# Shaping a minibinder for a PTS EIIA domain

The starting design is a 93-residue helical minibinder that lays its fourth helix against the target, a PTS EIIA type-2 domain-containing protein.

Target: MDITKILNVKNIKLNMVANNKEEVIEELTDLLVADGSIINRDDFIRDVWRREAQGSTGFENHIAIPHGKSSAVSHTTLAIGRTQREIPWESLDGSDIRCIILFAVRLEDQNTTHIRLLTQVSSALADDEIIAKLLKEDDPNNIIELFKEQD

Starting design: MSEIEKALKELEKASAEEFVKENPDYKKVYKLAKKLYKVAKKHSKNPRILQLTEQIKRRMKKIVKSKDKKEIKVEVILAIFDIWDLQDELAKQ

Predicted complex (target, then binder):
Amino acid sequence: MDITKILNVKNIKLNMVANNKEEVIEELTDLLVADGSIINRDDFIRDVWRREAQGSTGFENHIAIPHGKSSAVSHTTLAIGRTQREIPWESLDGSDIRCIILFAVRLEDQNTTHIRLLTQVSSALADDEIIAKLLKEDDPNNIIELFKEQD
Amino acid sequence: MSEIEKALKELEKASAEEFVKENPDYKKVYKLAKKLYKVAKKHSKNPRILQLTEQIKRRMKKIVKSKDKKEIKVEVILAIFDIWDLQDELAKQ
């Protein structure tokens, strides 16, 4: 599954109103409920928190990559969000979080499609210029374009 | 705590310390990834645990041998994701 085939403006919210980790997860989950990818909101959120309890998914450079592998997911997908202020979220480099890539993974996909999506995200996150654009870009279509060169 | 969980915590600590450094000691992390895979082979029949630990080992080997900074960055990120997946898999037990 190519990440550019699942990303669209409906999965991207660059003006999130969330002010903390809980609100971030809820706000992004609501995007995926609205597009039909998540069929049980509360079950998915519980699965995200179950994973988070095993260790924070705060990454580097103000980015967090939370995920839920859940029977509540009908189609493996992701949502990209950006908050208006830095969010306290334990991260690998100690940075507070501004950009969130939430993975919603169907249980059947965790060894196949999920790995492909992770590989594509990793290629983008290894590029400092792409990270800078993820943190500043205001047009969701341009966010999608950042991932097209990672085929 | 199981032997696999103990080996994973050692790897987690070393990777968290090294991967943010300007000059990481990737050989140190690779030694721990090899240990984790060996312990997993001895103590688990779960195919996903065996796959993830082997994959982490392979990524660290590639990182240690690589002279390509972009390849190293990509493989480090992928190794972190594999570690996170392994944490989740072990929590199901």

Along that helix, the binder's Ile77, Leu78, Phe81 and Trp84 meet a largely nonpolar surface, flanked by polar contacts, while helices 1 and 3 touch the edges. Every structure and outcome here is computed rather than measured.

## 1. Ile77Asn

Should we expect Ile77Asn to leave binding intact, or change it? Change it, much for the worse, the prediction says. Ile77 rests against the target's Phe59, Ser122, Leu125 and Ala126, whereas the variant has no reliable placement. A polar amide probably suits this greasy patch poorly.

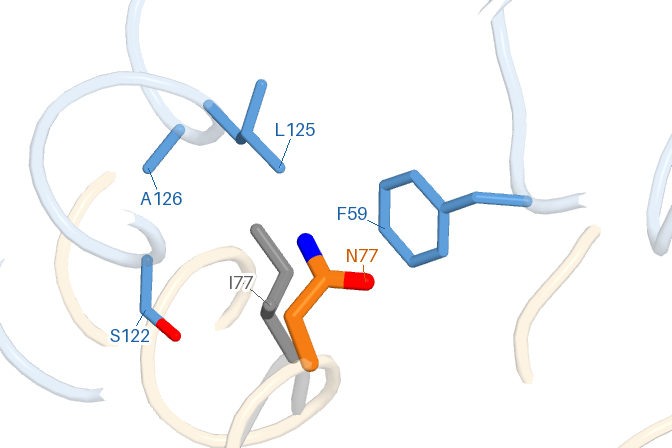
Ile77Asn laid onto the earlier pose, with the old side chain gray, the new one orange, and target Phe59, Ser122, Leu125 and Ala126 blue. The close-ups each come from a single predicted structure, whose polar contacts are dashed; only those that persist from model to model count as bonds in the text.

## 2. Phe81Met

Would Phe81Met be a gain or a loss for binding? A predicted loss. The ring lies against the target's Ile65 and Leu118, and with methionine the pose becomes uncertain. Both side chains are hydrophobic, so shape or rigidity may matter too.

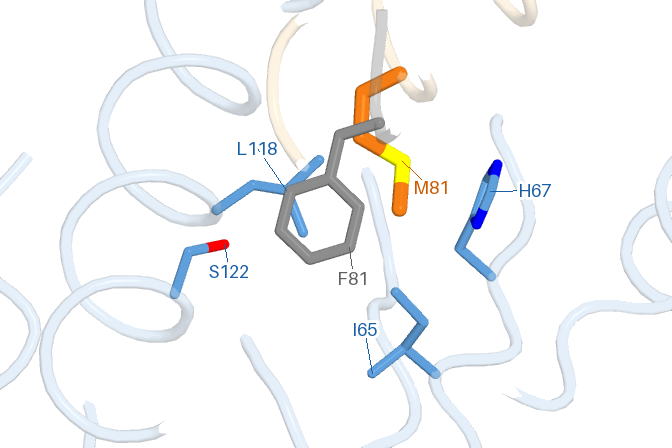
Phe81Met beside target Ile65, His67, Leu118 and Ser122.

## 3. Gln87Trp and Asp88Gln

Does the variant with Gln87Trp and Asp88Gln retain, exceed or fall short of the running best's predicted binding? It falls short. Both original residues, late in helix 4, engage the target's Arg51, Gln87 through a hydrogen bond. The variant cannot be placed with confidence, and we cannot separate the two mutations' effects.

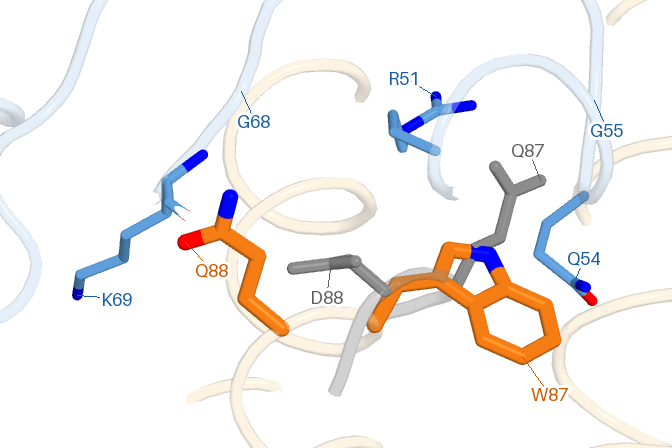
Gln87Trp and Asp88Gln near target Arg51, Gln54 and Lys69.

## 4. Lys27Glu

Does Lys27Glu improve predicted binding, or is it a liability? Neither; it is about neutral and is not kept. Neither side chain at this helix 2 position has lasting contact with the target, which probably explains why reversing the charge matters so little.

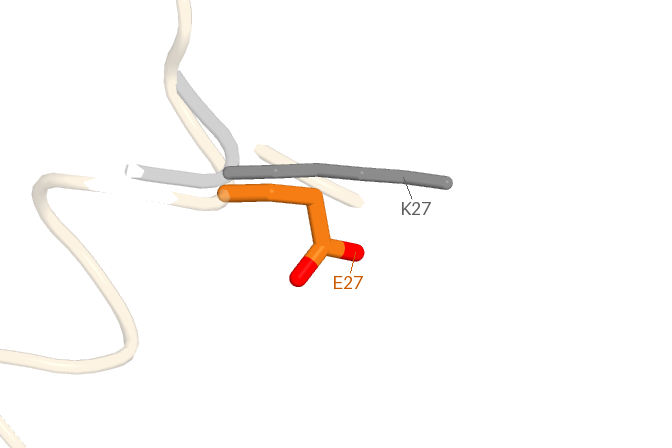
Lys27Glu, with no target residue near enough to draw.

## 5. Val74Asn

Should we expect Val74Asn to preserve binding, or alter it? Alter it, for the worse, in the prediction. Val74, on helix 4, only grazes the target's Ser122, Ser123 and Ala126, yet the variant has no dependable pose. Such light contacts explain little, though asparagine may be less comfortable within the helix.

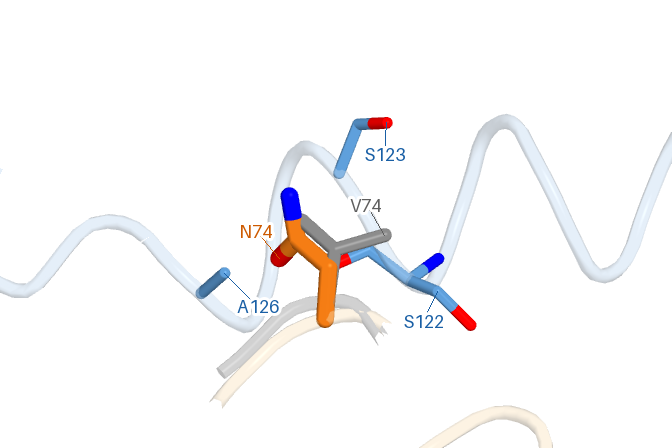
Val74Asn laid onto the earlier pose, beside target Ser122, Ser123 and Ala126.

## 6. Leu78His

Would Leu78His be a gain or a loss? A large loss in predicted binding. Leucine sits against the target's Thr119 and Ser122, and histidine leaves the docking uncertain. Although those neighbors carry hydroxyls, they seem to favor an aliphatic partner over a polar ring.

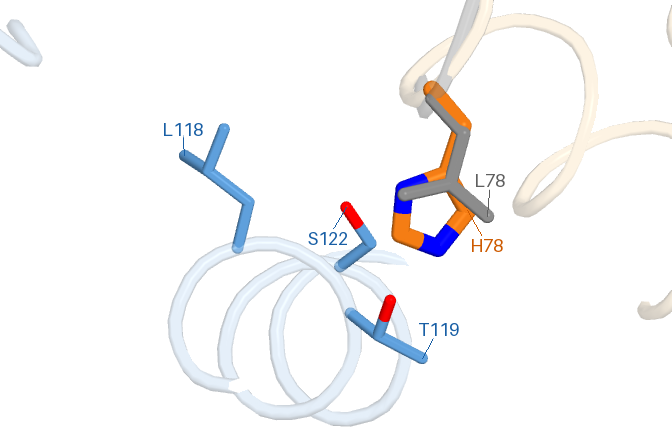
Leu78His laid onto the earlier pose, beside target Leu118, Thr119 and Ser122.

## 7. Arg48Tyr

Does Arg48Tyr match, exceed or fall short of the running best, still our starting design? It exceeds it in predicted binding and is carried forward. On helix 3, Arg48 touches the target's Asn111 but holds a positive charge near the target's Lys69. Tyrosine instead hydrogen-bonds to that lysine and leans on target Gln110, plausibly turning repulsion into attraction. Binder Leu78 also gains contact with target Leu118, and binder Asp85 a hydrogen bond to target His114.

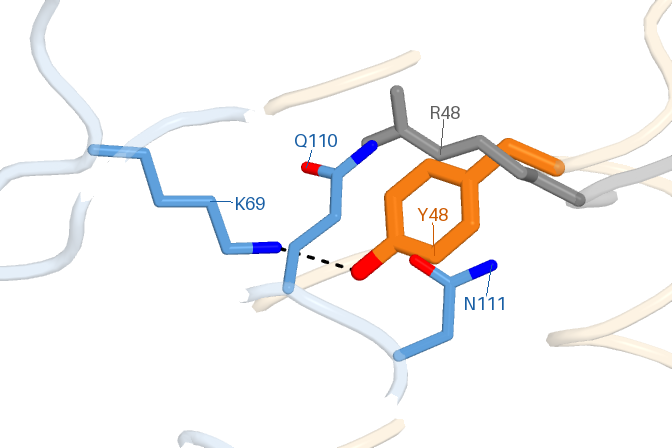
Arg48Tyr beside target Lys69, Gln110 and Asn111.

## 8. Lys73Phe and Gln87Thr

Do Lys73Phe and Gln87Thr improve binding, or are they a liability? Together they are a serious predicted liability. Phenylalanine, on helix 4, still touches the target's Ala126, but loses lysine's hydrogen bond to that backbone and its salt bridge to target Asp128. Threonine meets target Gln54 instead of bonding to Arg51. The pose shifts, and binder Tyr48 loses its Lys69 and Gln110 contacts. Either mutation, or both, could be responsible.

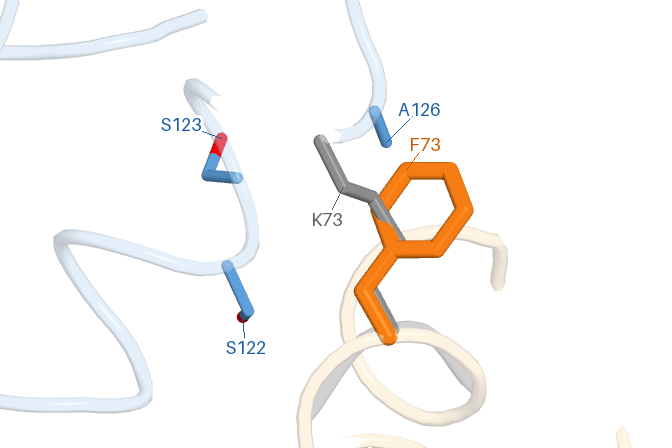
Lys73Phe near target Ser122, Ser123 and Ala126, with the old binder laid onto the new pose.

## 9. Leu78His with Tyr48 in place

Should we now expect Leu78His to leave binding intact, or change it? Change it, again with a far worse prediction. Leucine here contacts the target's Leu118 and Ser122, while histidine yields no trustworthy pose. The binder's Tyr48 evidently does not compensate.

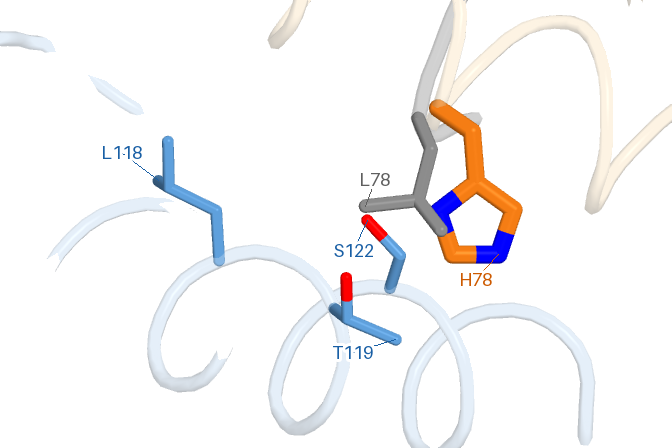
Leu78His beside target Leu118, Thr119 and Ser122.

## 10. Phe81Tyr

Would Phe81Tyr be a gain or a loss for binding? A computed loss. Tyrosine keeps contact with the target's Ile65 and Leu118 and adds His67. However, hydrogen bonds from the binder's Trp84 backbone to target Arg51, and from binder Asp85 to target His114, disappear. Accommodating the hydroxyl may disturb these neighbors.

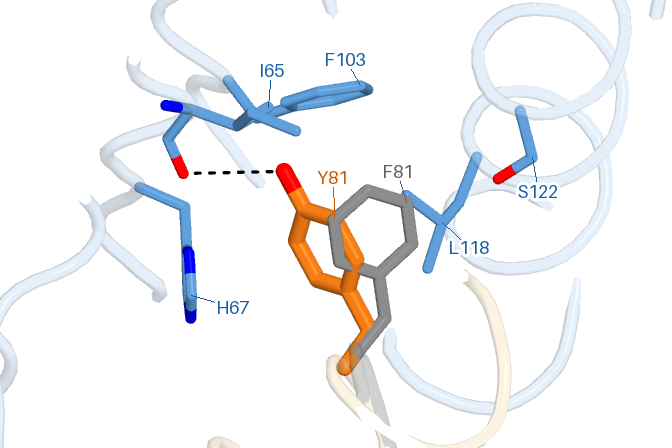
Phe81Tyr among target Ile65, His67, Phe103 and Leu118.

## 11. Phe19Tyr

Does Phe19Tyr retain, exceed or fall short of the running best's predicted binding? It far exceeds it and joins Arg48Tyr in the running best. Phe19, on helix 1, has no consistent target contact. Tyrosine reaches the target's Phe59, Glu60 and Leu92 and hydrogen-bonds to Glu60. That anchor seems to outweigh losses elsewhere, including binder Lys73's salt bridge to target Asp128.

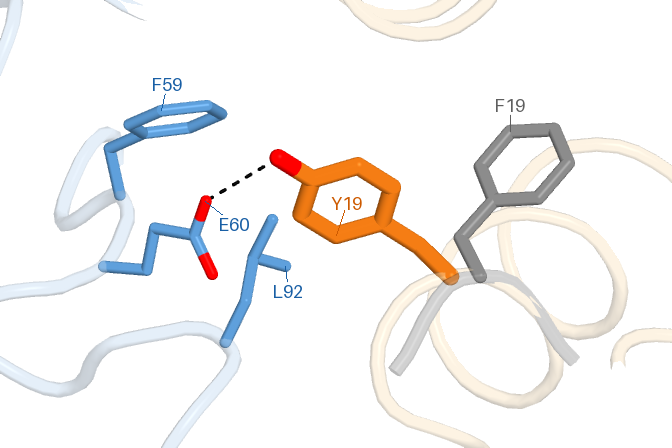
Phe19Tyr beside target Phe59, Glu60 and Leu92.

## 12. Leu78Arg

Does Leu78Arg improve binding, or is it a liability? It is a major predicted liability. Arginine hydrogen-bonds to the target's Ser123 and Thr119 backbone but gives up Leu118, while binder Tyr19 loses its hold on target Phe59 and Glu60. The new polar contacts apparently cannot repay those losses.

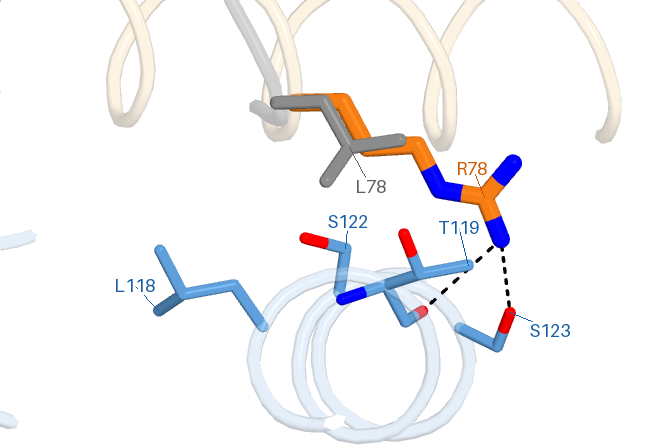
Leu78Arg beside target Leu118, Thr119, Ser122 and Ser123.

## 13. Leu78Ala

Should we expect Leu78Ala to leave binding as it is, or change it? Change it, with a steep predicted decline. Alanine makes a backbone hydrogen bond to target Ser122 but lacks leucine's packing against Leu118 and Ser122. Being nonpolar seems insufficient without the bulk to fill this space.

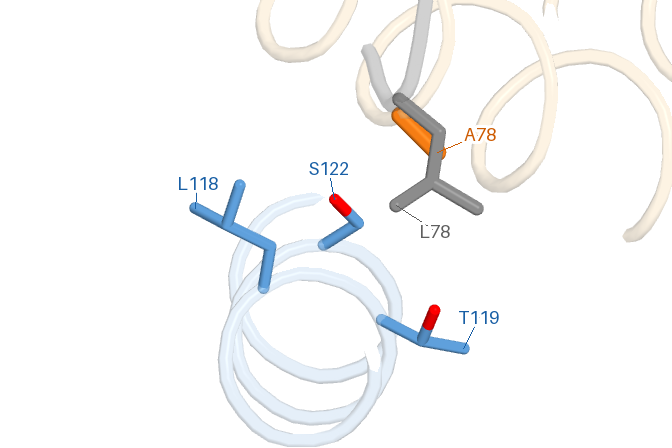
Leu78Ala beside target Leu118, Thr119 and Ser122.

## 14. Ile4Val and Ile77Met

Would Ile4Val with Ile77Met be a gain or a loss for binding? A predicted gain, and both are kept. Position 4, on helix 1, has no persistent target contact before or after. Methionine retains isoleucine's target partners, Phe59, Ser122, Leu125 and Ala126. Meanwhile, binder Ile80 and Phe81 gain contact with Phe59, and binder Val74 with Ser122. Methionine's flexibility may let the helix settle, but neither mutation is tested alone.

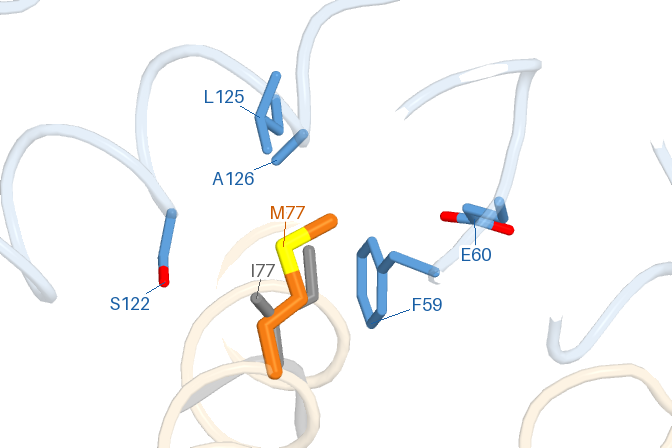
Ile77Met among target Phe59, Glu60, Ser122, Leu125 and Ala126.

## 15. Asp85Gly and Gln87Glu

Does Asp85Gly with Gln87Glu match, exceed or fall short of the running best's predicted binding? It falls far short. Asp85 forms a salt bridge with target Lys69 and a hydrogen bond to His114, while Gln87 bonds to target Arg51 and touches Gln54. The variant has no convincing placement. Glycine removes the carboxylate and may loosen helix 4, though glutamate's share is unknown.

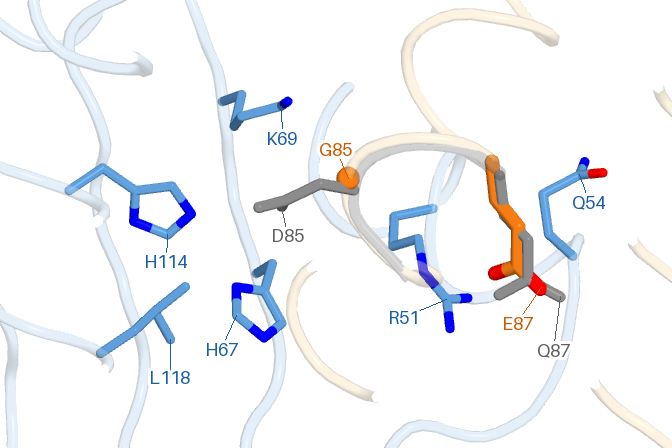
Asp85Gly and Gln87Glu laid onto the earlier pose, near target Arg51, Gln54, Lys69 and His114.

## 16. Arg59Ile

Does Arg59Ile improve binding, or is it a liability? It is a large predicted liability. Arg59, on helix 3, merely brushes the target's Ile115, and isoleucine makes no sustained contact. Elsewhere, binder Gln51 loses its hydrogen bond to target Asn111, and binder Ile80 and Trp84 lose contact with target Phe59. The local contacts do not explain so large an effect.

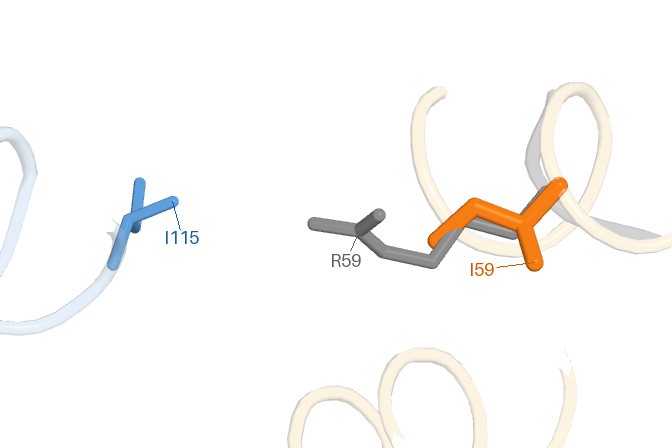
Arg59Ile near target Ile115.

## What this target wants

The best design combines Ile4Val, Phe19Tyr, Arg48Tyr and Ile77Met. Its interface is confidently modelled, and its predicted binding is far better than the starting design's.

Final design: MSEVEKALKELEKASAEEYVKENPDYKKVYKLAKKLYKVAKKHSKNPYILQLTEQIKRRMKKIVKSKDKKEIKVEVMLAIFDIWDLQDELAKQ

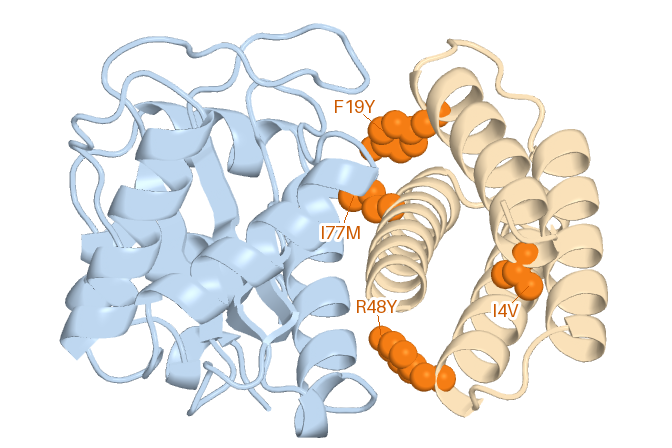
The final complex, with the target pale blue, the binder pale orange, and side chains that differ from the start as orange spheres.

The predictions favor a hydrophobic face on binder helix 4: methionine or isoleucine at 77, leucine at 78 and phenylalanine at 81, beside Trp84, which contacts the target broadly but is never varied. Around this core, they favor tyrosines at 19 and 48, hydrogen-bonding to the target's Glu60 and Lys69 respectively.

They also support keeping the binder's polar Lys73, Asp85, Gln87 and Asp88, though that evidence comes only from paired mutations. They disfavor asparagine at 74 or 77, polar or small side chains at 78, methionine or tyrosine at 81, and isoleucine in place of the binder's Arg59. On this surface, an added hydrogen bond appears to pay when the central packing is preserved.